Nanobody variants against a DUF2188 domain-containing protein

The target is a DUF2188 domain-containing protein from Pseudomonadales, and the sequence used here may be just one domain of it. The binder is a nanobody, a single antibody domain with three binding loops, CDR1 to CDR3.

Target sequence: METYHITREANRWLLREEGDPRVLIETASREAALEQARDYMKLRTATVKVHGSDGEVEEERHYPQEQNPRATGG

Starting nanobody: EVQLVESGGGVVQPGRSLRLSCAASGFTSTDHYWHWVRQAPGKGLEWIGNIDLNGNTNYNPSLKSLVTISRDDSTNTLYLQMNSLRAEDTAIYYCARGFNADGNLGYWGKGTLVTVSS

Modelled complex:
Amino acid sequence: METYHITREANRWLLREEGDPRVLIETASREAALEQARDYMKLRTATVKVHGSDGEVEEERHYPQEQNPRATGG
Amino acid sequence: EVQLVESGGGVVQPGRSLRLSCAASGFTSTDHYWHWVRQAPGKGLEWIGNIDLNGNTNYNPSLKSLVTISRDDSTNTLYLQMNSLRAEDTAIYYCARGFNADGNLGYWGKGTLVTVSS
Repeated sequence: METYHITREANRWLLREEGDPRVLIETASREAALEQARDYMKLRTATVKVHGSDGEVEEERHYPQEQNPRATGG
Repeated sequence: EVQLVESGGGVVQPGRSLRLSCAASGFTSTDHYWHWVRQAPGKGLEWIGNIDLNGNTNYNPSLKSLVTISRDDSTNTLYLQMNSLRAEDTAIYYCARGFNADGNLGYWGKGTLVTVSS
């Protein structure tokens, strides 16, 4: 289980793995960062903590995404 | 529903110029990095260049004098102008949306084949 953070720095939105300074995703909007993170995490088991402009974690996303509404037996 | 569709490939004679297009849909082009890459037969991927989040272009130094990347934000279209084509420029050319500046690419087009041959 790996933990990642999406943070805002100046006018950019960045994805990094916790404890690793490397920028994995850099976009101009929060929505773009979330879209790219979903694609980045398609084959991973991870938690993504999404920070607001004040630095607080506003939400968490978990992968593999439990997008299964359970009504989709098909 | 992100789509990248390259066009403009084909057979061209050595010494000629060619402009490739990449039409994007399903995302805002200015929110992401855009890259051109190519793959010659039997070779690895070669990064050609990108356009960054501010609209600035960056190029592979070995190709910088031969190519120009531009973007039309009103049509969500990326362009690659190639000049003085040679046989070694024969490749499949891909447009791709990058995760960041470093050529780590998330969405790829299907590619367009350029064959430089007499």

The site on the target spans strand residues R12 and L24 to T27, loop residues V23, A28 and S29, and a helix face made of A32, E35, Q36, D39 and Y40. Residues are numbered sequentially along each chain, without an antibody numbering scheme.

Nothing here is measured in a lab: every structure is computed, and every effect is called from the modelled interface. Each variant is built on the best design so far, called the parent, and compared with it.

1. Following D31->H, how does the binder compare with its parent? Prediction: It binds far worse. In the parent, D31 of CDR1 rests against target A28 and A32, hydrogen bonds to S29, and pairs its backbone with that of A28. With histidine, the nanobody has no reliable placement on the target. The larger ring probably fits poorly where a short carboxylate meets the serine, and D31 stays.

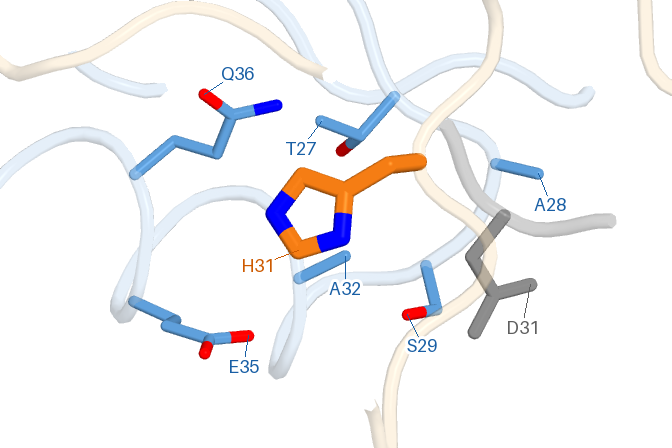
D31->H overlaid on the parent's pose, with the old side chain gray, the new one orange, and target residues including A28, S29 and A32 blue. The close-ups each come from a single predicted structure, whose polar contacts are dashed; only those that persist from model to model count as bonds in the text.

2. What happens to binding in the G98->Q variant? Prediction: It likely drops sharply. G98 in CDR3 hydrogen bonds to target Q36 through its backbone, and the glutamine version gives no convincing complex. A long side chain may crowd the loop or disfavor a backbone shape that glycine adopts easily. The parent is kept.

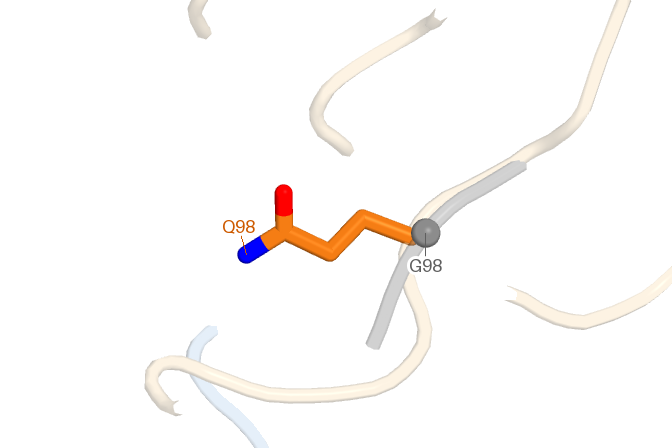
G98->Q overlaid on the parent's pose, with no target residue near enough to draw.

3. Suppose Y33->L is introduced: what happens to binding? Prediction: Binding decreases greatly. The parent's Y33, in CDR1, lies against target E26 and hydrogen bonds to it, whereas the variant's position on the target is uncertain. Leucine removes both the flat ring and the hydroxyl, so this result alone cannot say which matters. The substitution is dropped.

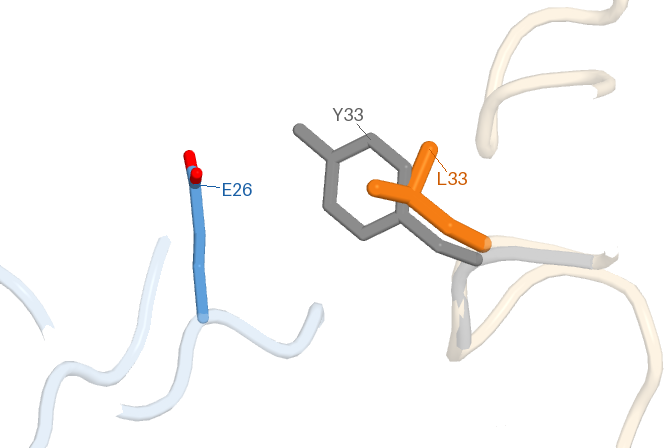
Y33->L placed on the parent's pose, beside target E26.

4. Is the effect of H32->N on affinity enhancing, neutral or detrimental? Prediction: Strongly detrimental. Binder H32 in CDR1 sits against A32 and Q36 of the target helix and hydrogen bonds to Q36. Asparagine can also form hydrogen bonds, yet no dependable binding mode emerges, which suggests that the ring's packing or reach counts too. H32 remains.

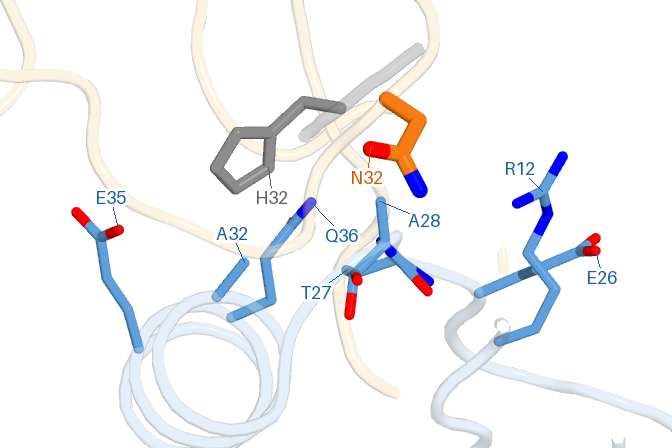
H32->N on the parent's pose, with target residues including A32, E35 and Q36.

5. If the binder carried G26->Y, would its binding get stronger? Prediction: No, it would weaken considerably. Binder G26 in CDR1 only grazes target E35, and with tyrosine there the complex is poorly defined. So faint a contact does not explain the loss, though a bulky residue might distort the loop. The parent stands.

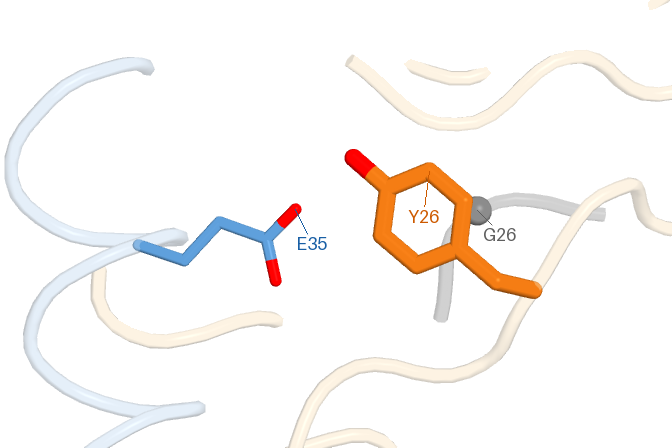
G26->Y superimposed on the parent's pose, near target E35.

6. With G98->A in place, how does binding compare with the parent's? Prediction: It is far worse. This adds only a methyl group to the CDR3 residue whose backbone bonds to target Q36, yet the nanobody no longer settles into a clear position. Taken with the glutamine result, this suggests that the position needs glycine's small size or backbone freedom. G98 is retained.

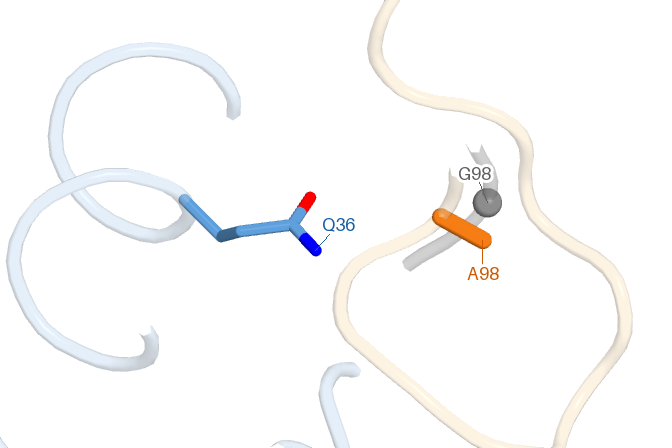
G98->A on the parent's pose, next to target Q36.

7. What happens to binding in the G26->L/N54->M variant? Prediction: It likely falls steeply. Methionine cannot reproduce the hydrogen bond from N54 in CDR2 to target R12, and leucine adds bulk where binder G26 brushes target E35. The modelled complex is too uncertain to show new contacts. Losing the glycine could be enough, given variant 5, but the two effects are not separated, and neither substitution is kept.

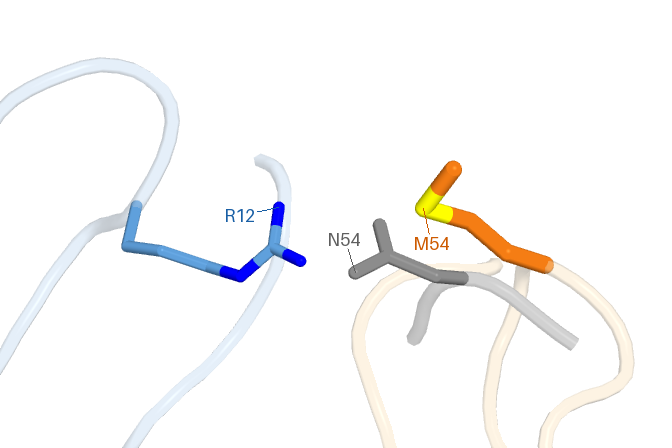
N54->M from the double variant, overlaid on the parent's pose near target R12.

8. Suppose L53->F/F99->Y is introduced: what happens to binding? Prediction: Binding increases. In CDR2, F53 keeps leucine's packing against target R12, E26 and T27 and extends it to A28. In CDR3, Y99 still lies against target I25, Q36 and Y40 and pairs its backbone with E26, while its new hydroxyl allows a hydrogen bond to D39. Elsewhere, binder N54 loses its bond to target R12, and binder R97 its salt bridge to D39. The broader packing and new bond appear to outweigh those losses, although neither substitution can be credited alone. This variant becomes the parent.

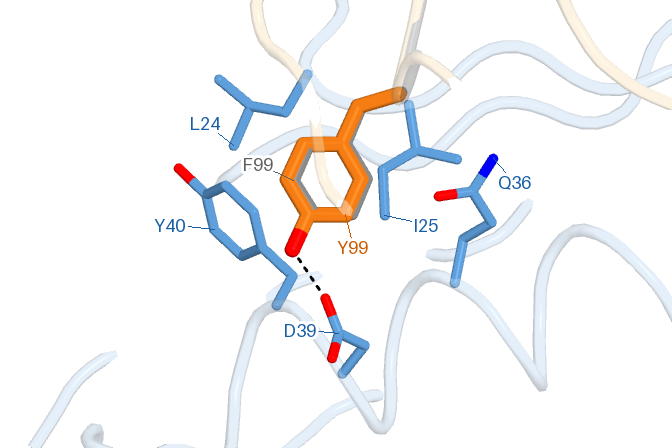
F99->Y among target L24, I25, Q36, D39 and Y40.

9. Is F27->N/G106->P enhancing, neutral or detrimental for affinity? Prediction: Severely detrimental. Binder F27 in CDR1 makes only glancing contact with target E35, as does G106 in CDR3 with target D39, and the variant has no trustworthy docked arrangement. Those contacts explain little. Removing a hydrophobic ring or imposing proline's rigid backbone could each reshape a loop. The parent is unchanged.

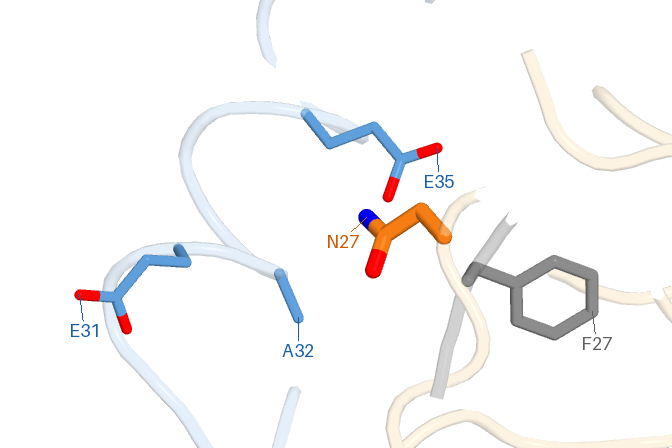
F27->N from the double variant, set on the parent's pose with target E31, A32 and E35.

10. If the binder carried H32->Y, would it bind more strongly? Prediction: No, binding would stay about the same. Tyrosine preserves the packing against target A32 and Q36 but hydrogen bonds to E35 in place of Q36, while binder R97 stops resting on Q36. Set beside the asparagine result, this suggests that a ring with a polar group matters more than the exact bonding partner. The parent keeps H32.

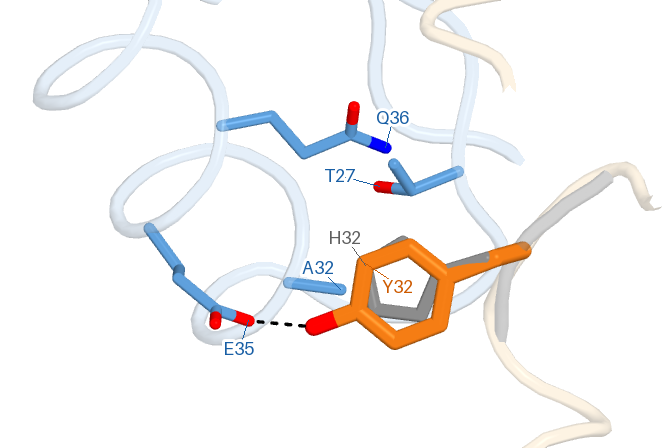
H32->Y with target T27, A32, E35 and Q36.

11. Following F53->Q, how does the binder compare with its parent? Prediction: It binds much worse. The F53 ring covers target R12, E26, T27 and A28, and with glutamine no clear interface forms. Both leucine and phenylalanine pack here, so the patch seems to prefer a hydrophobic partner despite its charges, perhaps because arginine and glutamate have nonpolar stems. F53 stays.

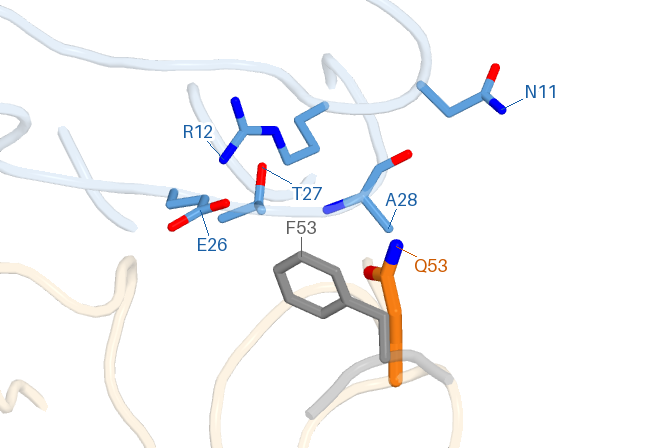
F53->Q overlaid on the parent's pose, with target N11, R12, E26, T27 and A28.

12. What happens to binding in the Y99->K/N104->V variant? Prediction: It likely goes down a long way. Lysine removes the ring lying against target I25, Q36 and Y40, while N104, also in CDR3, has no consistent target contact to lose. The variant cannot be placed with confidence. Loss of the ring is the more obvious suspect, but valine could also disturb the loop. Both substitutions are discarded.

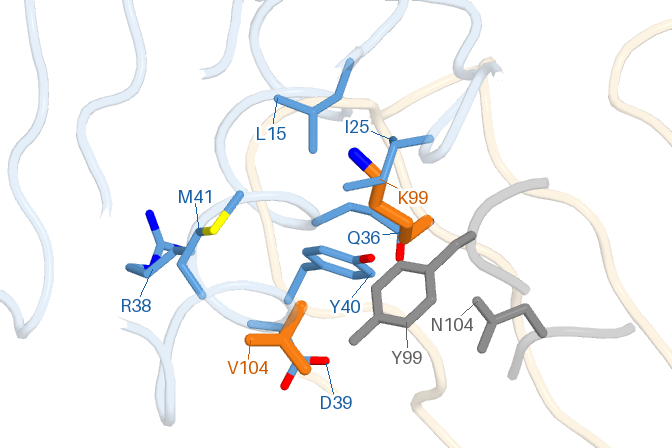
Y99->K/N104->V on the parent's pose, with target residues including I25, Q36, D39 and Y40.

13. Suppose Y107->K is introduced: how does binding respond? Prediction: Binding increases. Y107 in CDR3 simply leans against target D39, whereas lysine forms a salt bridge with it. The new positive charge also lies near target K42, but the attraction apparently outweighs that repulsion. K107 is carried forward in the new parent.

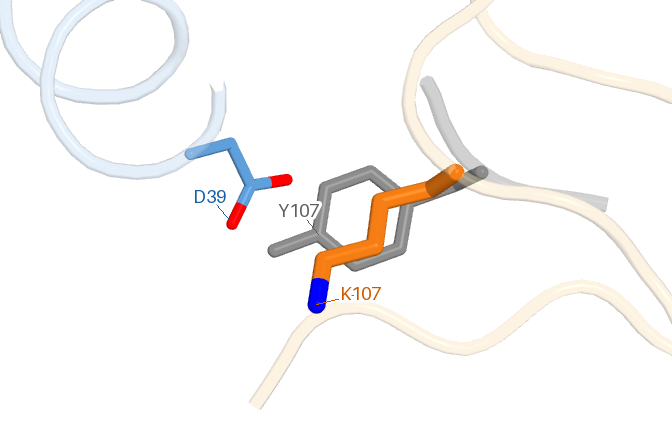
Y107->K beside target D39.

14. Is the effect of R97->L on affinity enhancing, neutral or detrimental? Prediction: Highly detrimental. R97 in CDR3 forms a salt bridge with target E35 and lies along Q36. Leucine is shorter and uncharged, and leaves the binding geometry unresolved. This acidic helix face probably needs the reach and charge of arginine, which is retained.

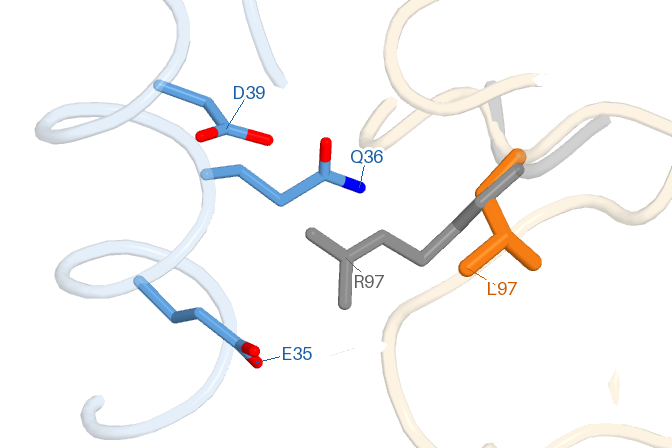
R97->L superimposed on the parent's pose, with target E35, Q36 and D39.

15. If the binder carried Y33->F, would its binding get stronger? Prediction: No, it would remain about level. Phenylalanine gives up the hydrogen bond to target E26 but still presses against that residue. This helps interpret variant 3: the hydroxyl looks dispensable, so the ring is probably what leucine fails to replace. With no gain, the parent keeps Y33.

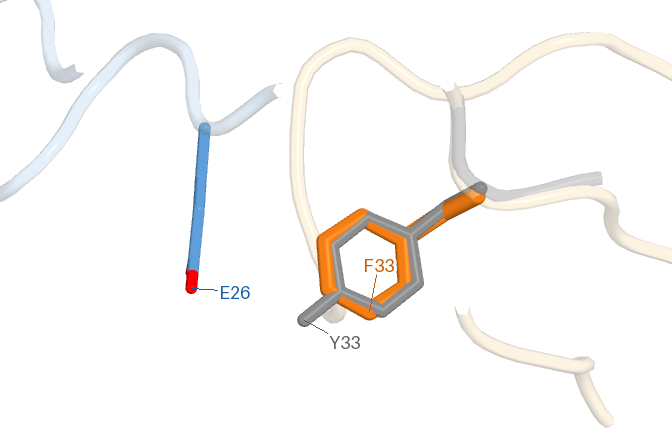
Y33->F next to target E26.

16. Following W34->M, how does the binder compare with its parent? Prediction: It binds better. Neither tryptophan nor methionine at this CDR1 position makes a persistent contact with the target, so the contacts do not explain the gain. This residue usually points into a nanobody's core, where a smaller, flexible side chain might help the neighboring loop residues settle. M34 joins the parent.

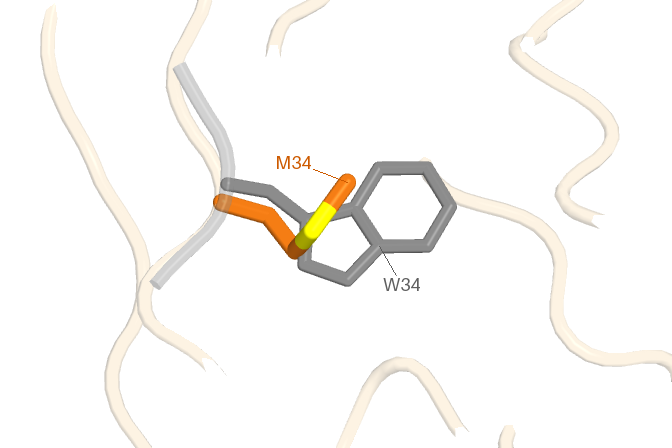
W34->M, with no target residue close enough to show.

17. What happens to binding in the H32->V/G106->T variant? Prediction: It likely drops a great deal. Where histidine packs against the helix and bonds to target Q36, valine only skims target T27, A32 and Q36. Binder T106, like the glycine before it, hardly meets target D39. Binder G98 also loses its backbone bond to Q36, although Y99 gains a bond to the backbone of target Y40. The result fits a need for a ring at binder position 32, but threonine may contribute too. Neither substitution is kept.

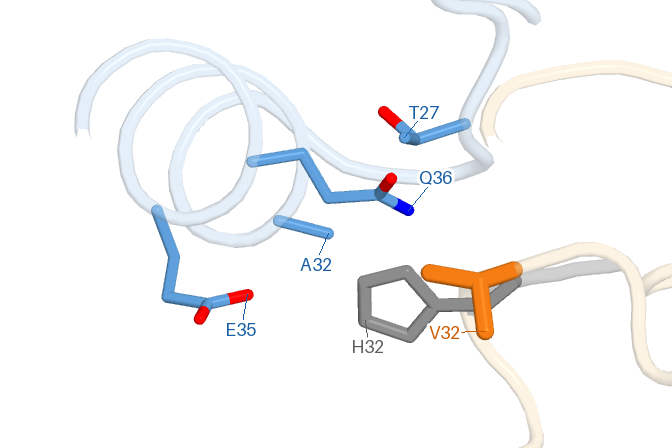
H32->V from the double variant, with target T27, A32, E35 and Q36.

The best design overall is variant 16, which carries W34->M/L53->F/F99->Y/Y107->K. It is predicted to bind far better than the starting nanobody, and its interface is modelled with confidence.

Final nanobody: EVQLVESGGGVVQPGRSLRLSCAASGFTSTDHYMHWVRQAPGKGLEWIGNIDFNGNTNYNPSLKSLVTISRDDSTNTLYLQMNSLRAEDTAIYYCARGYNADGNLGKWGKGTLVTVSS

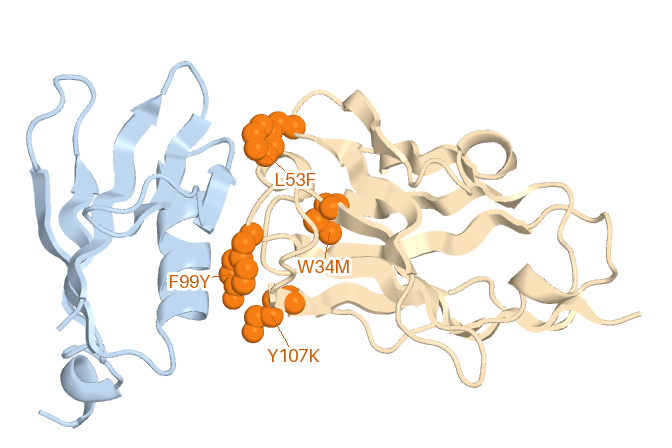
The whole final complex, with the target pale blue, the binder pale orange, and side chains that differ from the start as orange spheres.

Along the target's strands and the adjoining loop, the predictions favor an aromatic ring at binder position 33, with or without a hydroxyl, and a hydrophobic side chain at 53, phenylalanine in the best design. Hydrogen bonds flank this packing: binder D31 meets target A28 and S29, and binder N100, which is never varied, meets the backbone of V23 and L24.

On the helix, they favor histidine or tyrosine at binder position 32 and an aromatic residue at 99, where tyrosine spans target I25, Q36 and Y40 and also reaches D39. They also favor positive charge opposite the helix's acids, with binder R97 facing target E35 and binder K107 facing D39. Away from the contact surface, methionine is preferred to tryptophan at binder position 34.

The predictions argue against any side chain at binder position 98, bulk at 26, histidine at 31, glutamine at 53, and removing the rings at 32 and 33 or the arginine at 97. Lysine at 99 and the substitutions at 27, 54, 104 and 106 also warrant caution, though each appears only as half of a pair.